Side-chain replacements in a minibinder against a VapC45 PIN-like protein

The target was a VapC45 PIN-like domain-containing protein from Actinomycetes. Its site was a mainly helical surface, where small and hydrophobic residues lay between charged side chains.

Target sequence: MFIDRGMGSRIVPDGLRAAGWDVETMDERYGPEVSKGLSDVRWIAEAATAGDVILCKDRRVASNPLEAQTIYMHDARVFVLANQNITGPHMLRWLIANEDRIFRWAIRAGPYVVAVHEQRLERLRLNYP

Starting minibinder, 76 residues: MSRAERSRRIEATAARLAAGLRALGLEATPEEVEALGILSVALPERGVEKFNPDKSFDTLLAESKEFIEEIQRDAQ

Computed backbone of the complex, before any changes:
């Protein structure tokens, strides 16, 4: 699973690794300097093409026109947080609590954006086409 | 386990770990300590032995120290 910079500190990626998830961050794939300058359109497209499942914080990728188009055109499989204002420990808790649900979804072909709530998943409407 | 009992266990383990880490000279942030508490409840429920507070506190503390050091090293 590929994790964007918006997930904050390393609490989420390191916590997920401790839970047995196979994860890579933007800083690990691109380096911290390149990672700082990447647009959502570019890194989403590249991660989807690499066959990654994507985890990002901001659910607006489903509604923002360019990001939604990118997700659709590249068959991206995207999971977001239903509440982007929760702390890193709560993001970690919500993701681990939904592990079985997330992995069952992740075998489905994209495009989709699925919001992770505390104890359930919600498929979001993709604003494209 | 009830949601309230889960929260109490998370908070209790987090508090013990924060004290133990301070005794080792490591200052963990409140978020880092909370994450350790969460892992100590969630991972044993999934059959993962790492961070299991029911086994050995010394082992849990050592694993927690490594986790915090990795996080703080990458924050540099």
């Amino acid at each position: 699973m590929f994790i964007d910079r918006g997930m904050g500190s390393r609490i989420v990626p390191d916590g997920l690794r401790a839970a047995g998830w196979d994860v890579e961050t933007m800083d690990e794939r691109y380096g911290p300097e390149v990672s700082k300058g990447l647009s959502d359109v570019r890194w989403i497209a590249e991660a989807a093409t690499a066959g990654d499942v994507i985890l990002c914080k901001d659910r607006r990728v489903a509604s923002n026109p360019l990001e939604a188009q990118t997700i659709y055109m590249h068959d991206a499989r995207v999971f977001v947080l239903a509440n982007q204002n929760i702390t890193g420990p709560h993001m970690l808790r919500w993701l681990i609590a939904n592990e079985d649900r997330i992995f069952r979804w992740a075998i489905r072909a994209g495009p989709y954006v699925v919001a992770v709530h505390e104890q359930r998943l919600e498929r979001l409407r993709l604003n494209y086409p | 386990m009830s949601r309230a009992e889960r929260s109490r266990r998370i908070e209790a383990t987090a508090a013990r770990l924060a004290a133990g880490l301070r005794a080792l000279g490591l200052e963990a942030t409140p978020e880092e300590v909370e994450a350790l508490g969460i892992l100590s409840v969630a991972l044993p429920e999934r059959g993962v032995e790492k961070f299991n507070p029911d086994k050995s506190f010394d082992t849990l503390l050592a694993e927690s120290k490594e986790f915090i050091e990795e996080i703080q090293r990458d924050a540099q």

In the starting design, the binder's second helix lay across target Gly15, Ala18, Ala19, Pro89, Leu92 and Arg93 and reached Glu99. Its third helix met target Arg10, Ile11, Asp14 and Gly15. Each round made one or two replacements in the running best, initially the starting design, and was compared with it. All structures and outcomes were computed predictions rather than measurements, and real binding may differ.

Round 1. Binder Glu70 to Met, in the third helix, left the modelled interface about as good as before. Glutamate had only grazed target Asp14, whereas methionine rested against it, and binder Leu39 lost contact with target Gly15. The exchange brought no apparent net benefit, and Glu70 stayed.

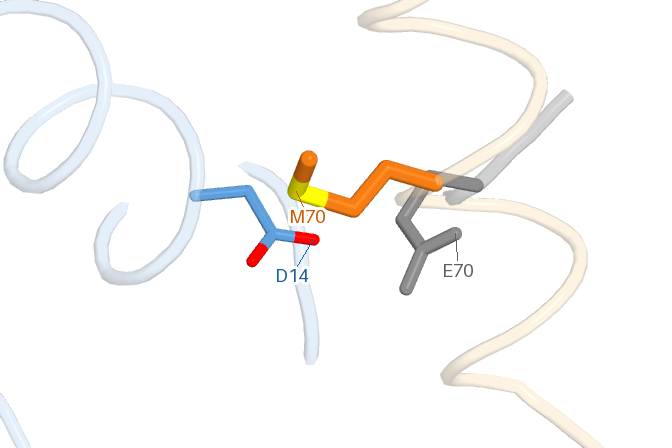
Binder Glu70 to Met beside target Asp14, with the old side chain gray, the new one orange and the target's residues blue. Only one of the repeated predictions is pictured each time, with dashes for its possible hydrogen bonds; a bond that most other predictions lack is treated as absent in the text.

Round 2. With Leu43 to Ala in the second helix and Ile71 to Val in the third, the variant scored far below the running best. Leu43 had covered target Ala18 and Ala19, and Ile71 had met target Arg10, Ile11 and Asp14. Both replacements removed hydrophobic bulk, and the binder could no longer be placed reliably, but this round did not separate their effects.

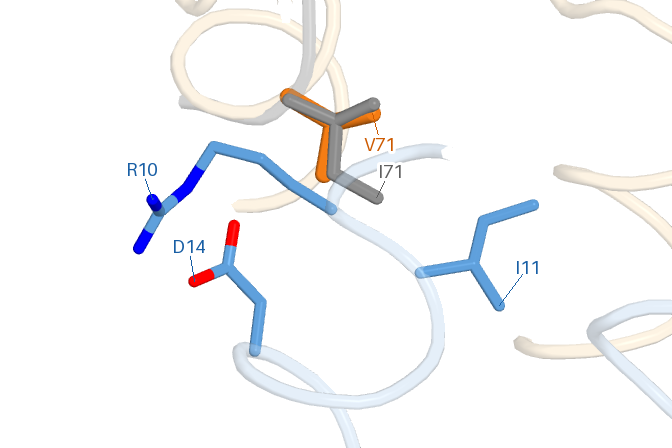
Binder Ile71 to Val, overlaid on the earlier pose, with target Arg10, Ile11 and Asp14.

Round 3. Ala35 to Phe in the second helix, with Phe51 to Pro in a loop, made the modelled interaction much weaker. Ala35 had lightly touched target Ile11, Pro89 and Leu92, while Phe51 had leaned on target Ala18. The variant's position was uncertain. A ring at 35 may have crowded the interface, or proline may have removed a useful contact and reshaped the loop.

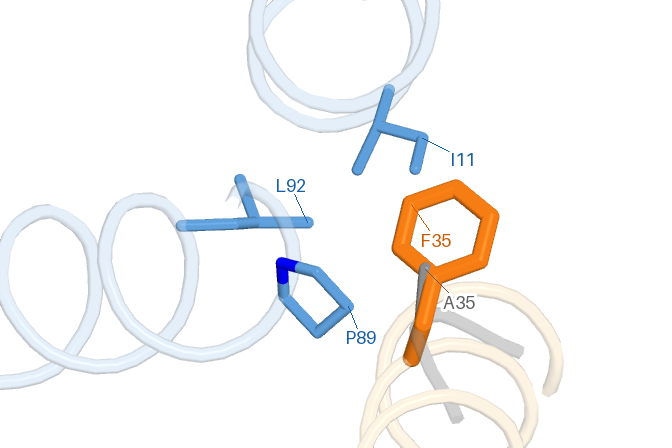
Binder Ala35 to Phe near target Ile11, Pro89 and Leu92.

Round 4. Ile38 to Leu, in the second helix, was expected to give a far weaker binder. Isoleucine had fitted against target Pro89 and Arg93, and no dependable arrangement emerged with leucine. The two side chains have the same size but branch differently, which suggested that shape mattered here beyond hydrophobicity alone.

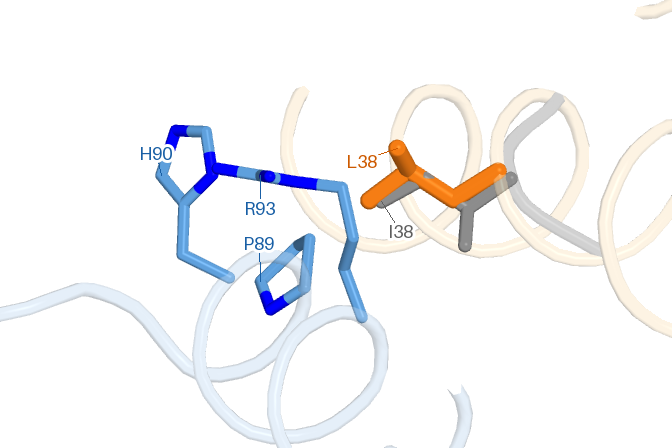
Binder Ile38 to Leu, overlaid on the earlier pose, with target Pro89, His90 and Arg93.

Round 5. With Arg3 to Glu in the first helix and Ala42 to Phe in the second, the modelled interface improved. Arg3 had made no steady contact, whereas glutamate formed a salt bridge with target Arg93 and a hydrogen bond to Gln119, despite the like charge of target Glu118 nearby. Ala42 had scarcely reached target Ile96, but phenylalanine spread over Arg93, Ile96 and Ala97. Binder Ser7 and Glu34 gained hydrogen bonds to target Arg93 and His90, respectively, and binder Leu39 traded target Leu92 for Ala18. Charge pairing and fuller packing could both have contributed, and both replacements were carried forward.

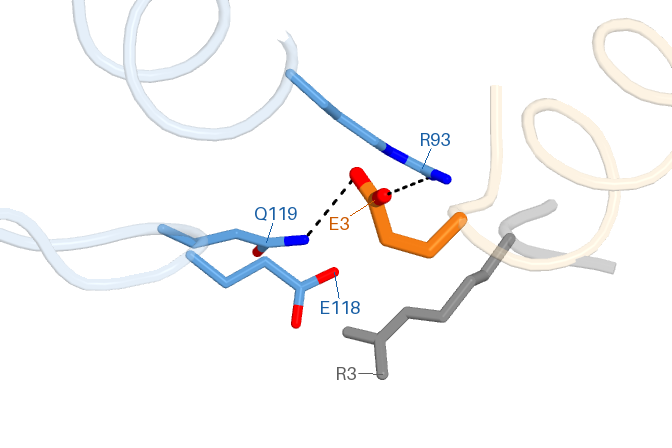
Binder Arg3 to Glu with target Arg93, Glu118 and Gln119.

Round 6. Glu34 to Ala in the second helix, together with Ile71 to Asn, scored far below the new running best. Glu34 had touched target Pro89 and hydrogen-bonded to His90, while Ile71 had lain against target Arg10, Ile11 and Asp14. The complex became uncertain, possibly through the loss of that bond or the cost of burying a polar amide.

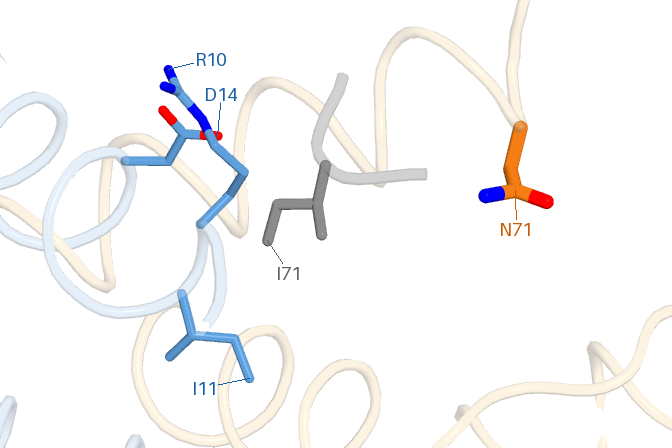
Binder Ile71 to Asn, overlaid on the earlier pose, with target Arg10, Ile11 and Asp14.

Round 7. Phe42 to Asp and Glu70 to Met made the modelled interface deteriorate sharply, leaving no reliable placement. Phe42 had covered target Arg93, Ile96 and Ala97, whereas Glu70 had only brushed target Asp14. Since Met70 had been neutral in round 1, the likelier cause was a short, charged aspartate facing a largely nonpolar patch.

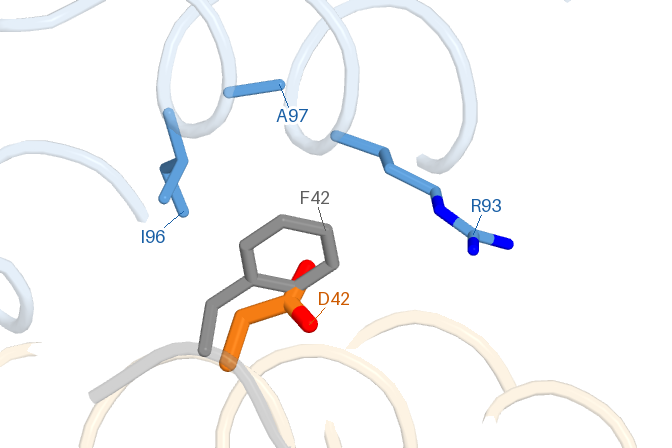
Binder Phe42 to Asp with target Arg93, Ile96 and Ala97.

Round 8. After Leu43 to Lys alone, the modelled interaction became much weaker. Leucine had sat against target Ala19, and the lysine variant could not be positioned with confidence. An alanine methyl group offers nothing to offset a buried charge, so lysine probably suited this spot poorly.

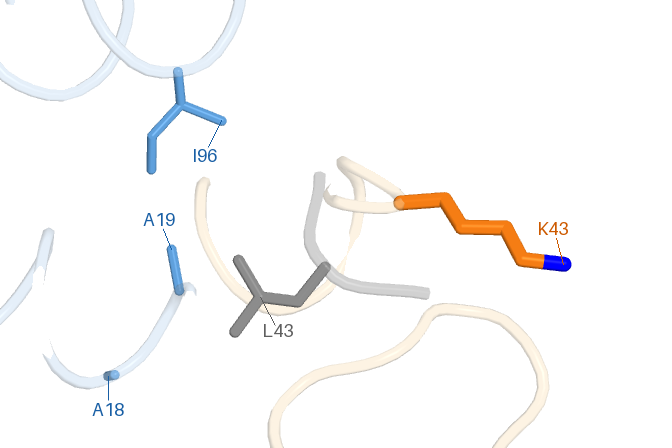
Binder Leu43 to Lys with target Ala18, Ala19 and Ile96.

Round 9. The variant with Ser7 to Phe in the first helix and Leu39 to Val in the second was expected to be a much weaker binder. Ser7 had hydrogen-bonded to target Arg93, and Leu39 had contacted target Gly15 and Ala18. No trustworthy complex was predicted. Phenylalanine lacks the hydroxyl and valine has less reach, so either could have been responsible.

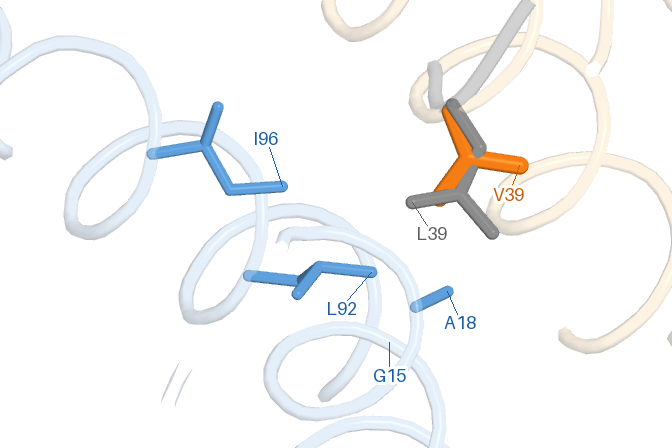
Binder Leu39 to Val with target Gly15, Ala18, Leu92 and Ile96.

Round 10. Glu32 to Gln and Leu43 to Phe, both in the second helix, scored far below the running best. Glu32 had made only glancing contact with target Ile11, while Leu43 had rested on target Ala19. The new contacts could not be established. The ring may have been too bulky, although an effect of glutamine was not excluded.

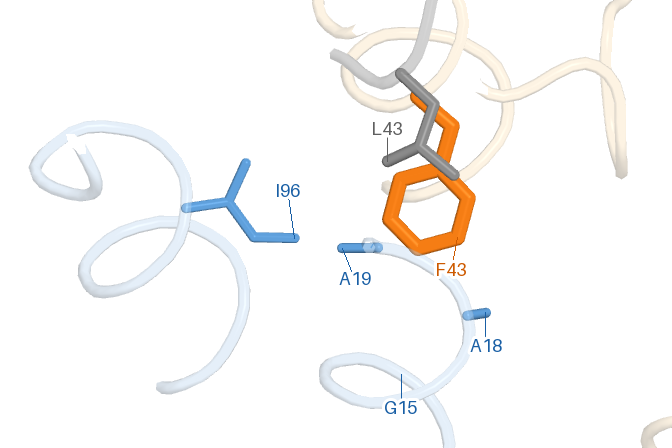
Binder Leu43 to Phe with target Gly15, Ala18, Ala19 and Ile96.

Round 11. With Leu43 to Val, the modelled interface deteriorated greatly, and the binder had no well-defined position. Valine is hydrophobic but may have been too short to reach target Ala19. Together with the alanine, lysine and phenylalanine variants, this suggested a need for leucine's particular length and shape.

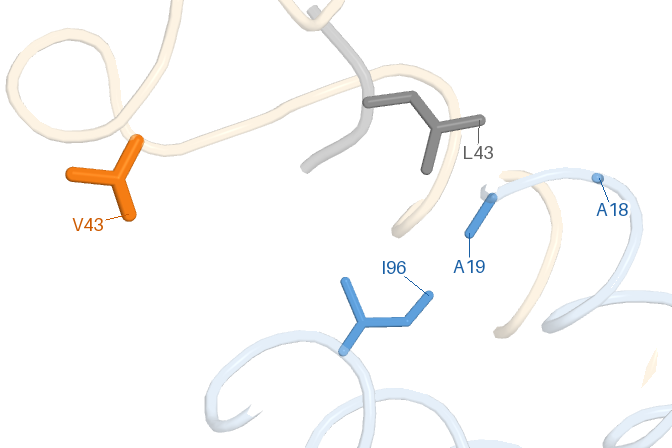
Binder Leu43 to Val, overlaid on the earlier pose, with target Ala18, Ala19 and Ile96.

Round 12. Glu31 to Ile in the second helix and Asp74 to Ser in the third gave a much weaker modelled interaction. Position 31 still touched target Pro89, while serine exchanged the salt bridge to target Arg10 for a hydrogen bond. Binder Glu70 gained its own salt bridge to Arg10, and binder Leu39 and Leu43 shifted their contacts. These modest changes did not explain so large a decline.

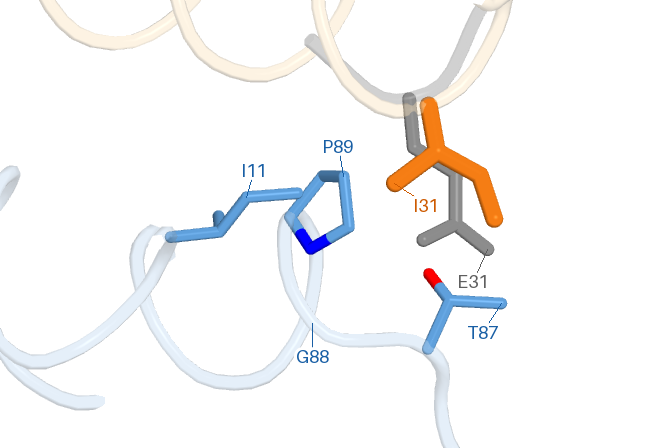
Binder Glu31 to Ile with target Ile11, Thr87, Gly88 and Pro89.

Round 13. Phe42 to Leu and Pro44 to Lys, both in the second helix, scored about level with the running best. Leucine kept the contacts with target Arg93 and Ile96 but not Ala97, and binder Leu39 regained target Leu92. Neither residue at 44 steadily engaged the target. A large aliphatic side chain thus seemed adequate at 42, but neither replacement was kept.

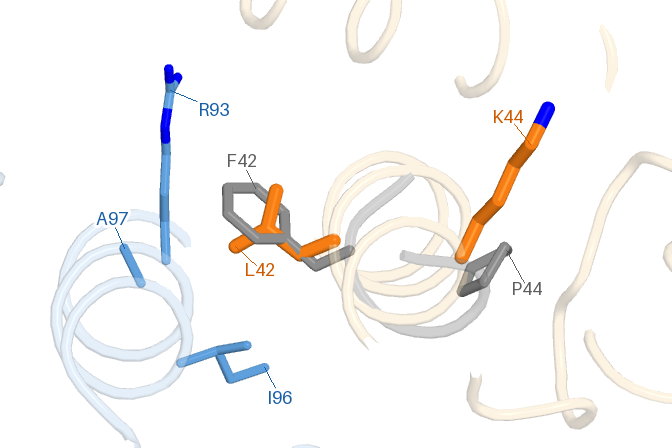
Binder Phe42 to Leu and Pro44 to Lys with target Arg93, Ile96 and Ala97.

Round 14. Ile71 to Val, this time alone, was expected to give a stronger binder and was carried forward. Isoleucine had contacted target Arg10, Ile11 and Asp14, whereas valine kept only Asp14, and binder Glu32 settled against target Ile11. The smaller side chain may have let the helices seat more comfortably. This pointed to Leu43 to Ala as the liability in round 2, although the surrounding sequence had since changed.

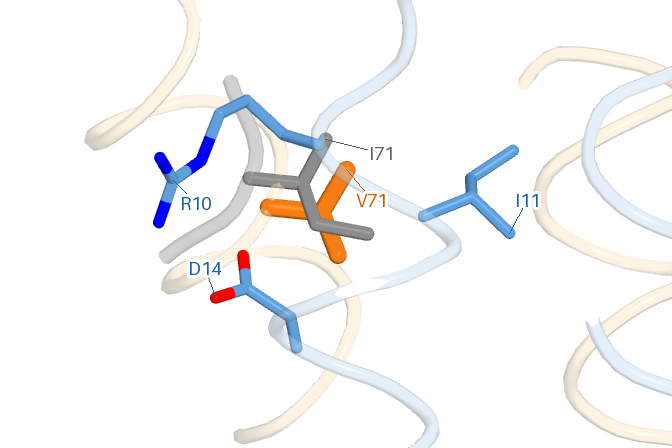
Binder Ile71 to Val with target Arg10, Ile11 and Asp14.

Round 15. After Arg6 to Asp in the first helix and Arg46 to Lys in the second, the modelled interface deteriorated severely. Position 6 lost its faint contact with target Arg93. Arg46 had formed a salt bridge with target Glu99, but lysine instead lay against target Ile96 and hydrogen-bonded to its backbone. Binder Glu3 also lost its links to target Arg93 and Gln119. The broken charge pairs plausibly explained the decline, though neither replacement was tested alone.

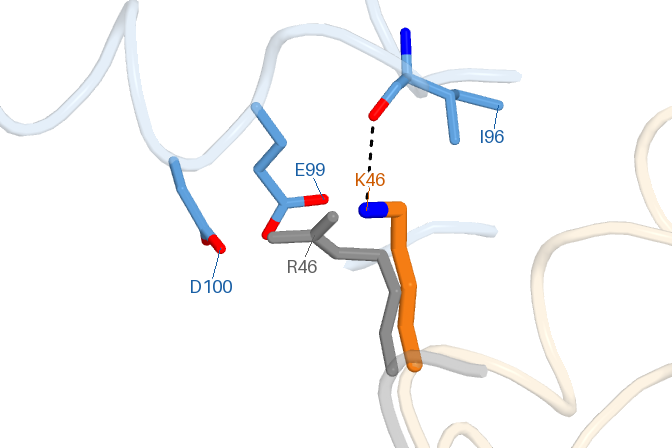
Binder Arg46 to Lys with target Ile96, Glu99 and Asp100.

Round 16. Glu70 to Arg left the modelled interaction essentially unchanged and was not kept. Glutamate had been near the negative target Asp14, and arginine lay near the positive target Arg17. Reversing the charge apparently swapped one repulsion for another.

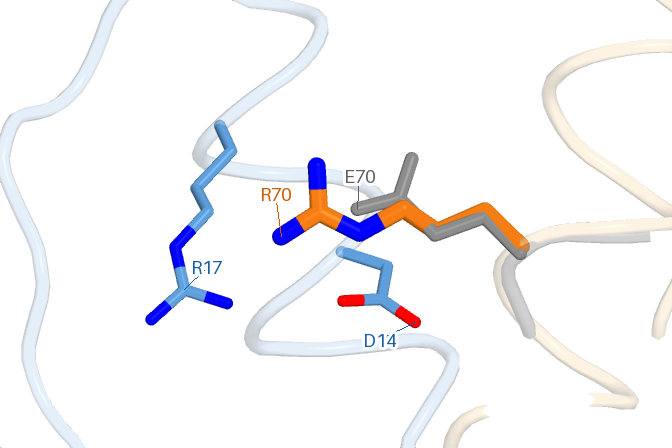
Binder Glu70 to Arg with target Asp14 and Arg17.

Round 17. Glu63 to Asn and Asp74 to Asn, both in the third helix, scored above the running best and were kept. Position 63 had no steady target contact before or after. Asp74 had paired with target Arg10 while sitting near the like-charged Asp14. Asparagine gave up the salt bridge but stayed against Arg10 and hydrogen-bonded to Asp14. Turning a repulsion into a hydrogen bond was a plausible explanation, although Asn63 may also have contributed.

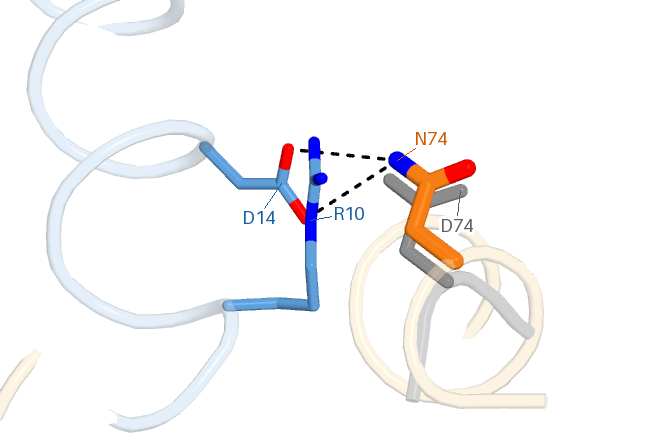
Binder Asp74 to Asn with target Arg10 and Asp14.

The design from round 17 was the best overall. It carried Arg3 to Glu, Ala42 to Phe, Glu63 to Asn, Ile71 to Val and Asp74 to Asn, scored far above the starting design, and had a confidently predicted interface.

Final sequence: MSEAERSRRIEATAARLAAGLRALGLEATPEEVEALGILSVFLPERGVEKFNPDKSFDTLLANSKEFIEEVQRNAQ

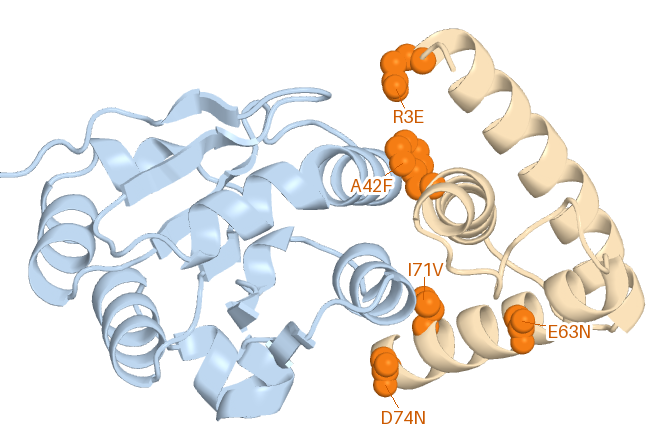
The final complex, with the target pale blue, the binder pale orange and side chains that differ from the start as orange spheres.

The predictions favored a closely fitted hydrophobic core on the binder's second helix: isoleucine at 38 against target Pro89 and Arg93, a large nonpolar residue at 42 over target Arg93 and Ile96, and leucine at 43 against target Ala19. Binder Phe51 and Phe67 extended this surface around target Ala18, though neither was tested alone, and valine was preferred to isoleucine at 71.

Around the core, the favored designs matched the target's polar groups, with binder Glu3 and Ser7 facing target Arg93, binder Arg46 paired with target Glu99, and a neutral amide at 74 beside target Arg10 and Asp14. Binder position 70 tolerated varied chemistry without benefit. The predictions argued against charge at 42 or 43, a different size at 43, altered branching at 38, and changes that broke the salt bridges to target Arg93 and Glu99.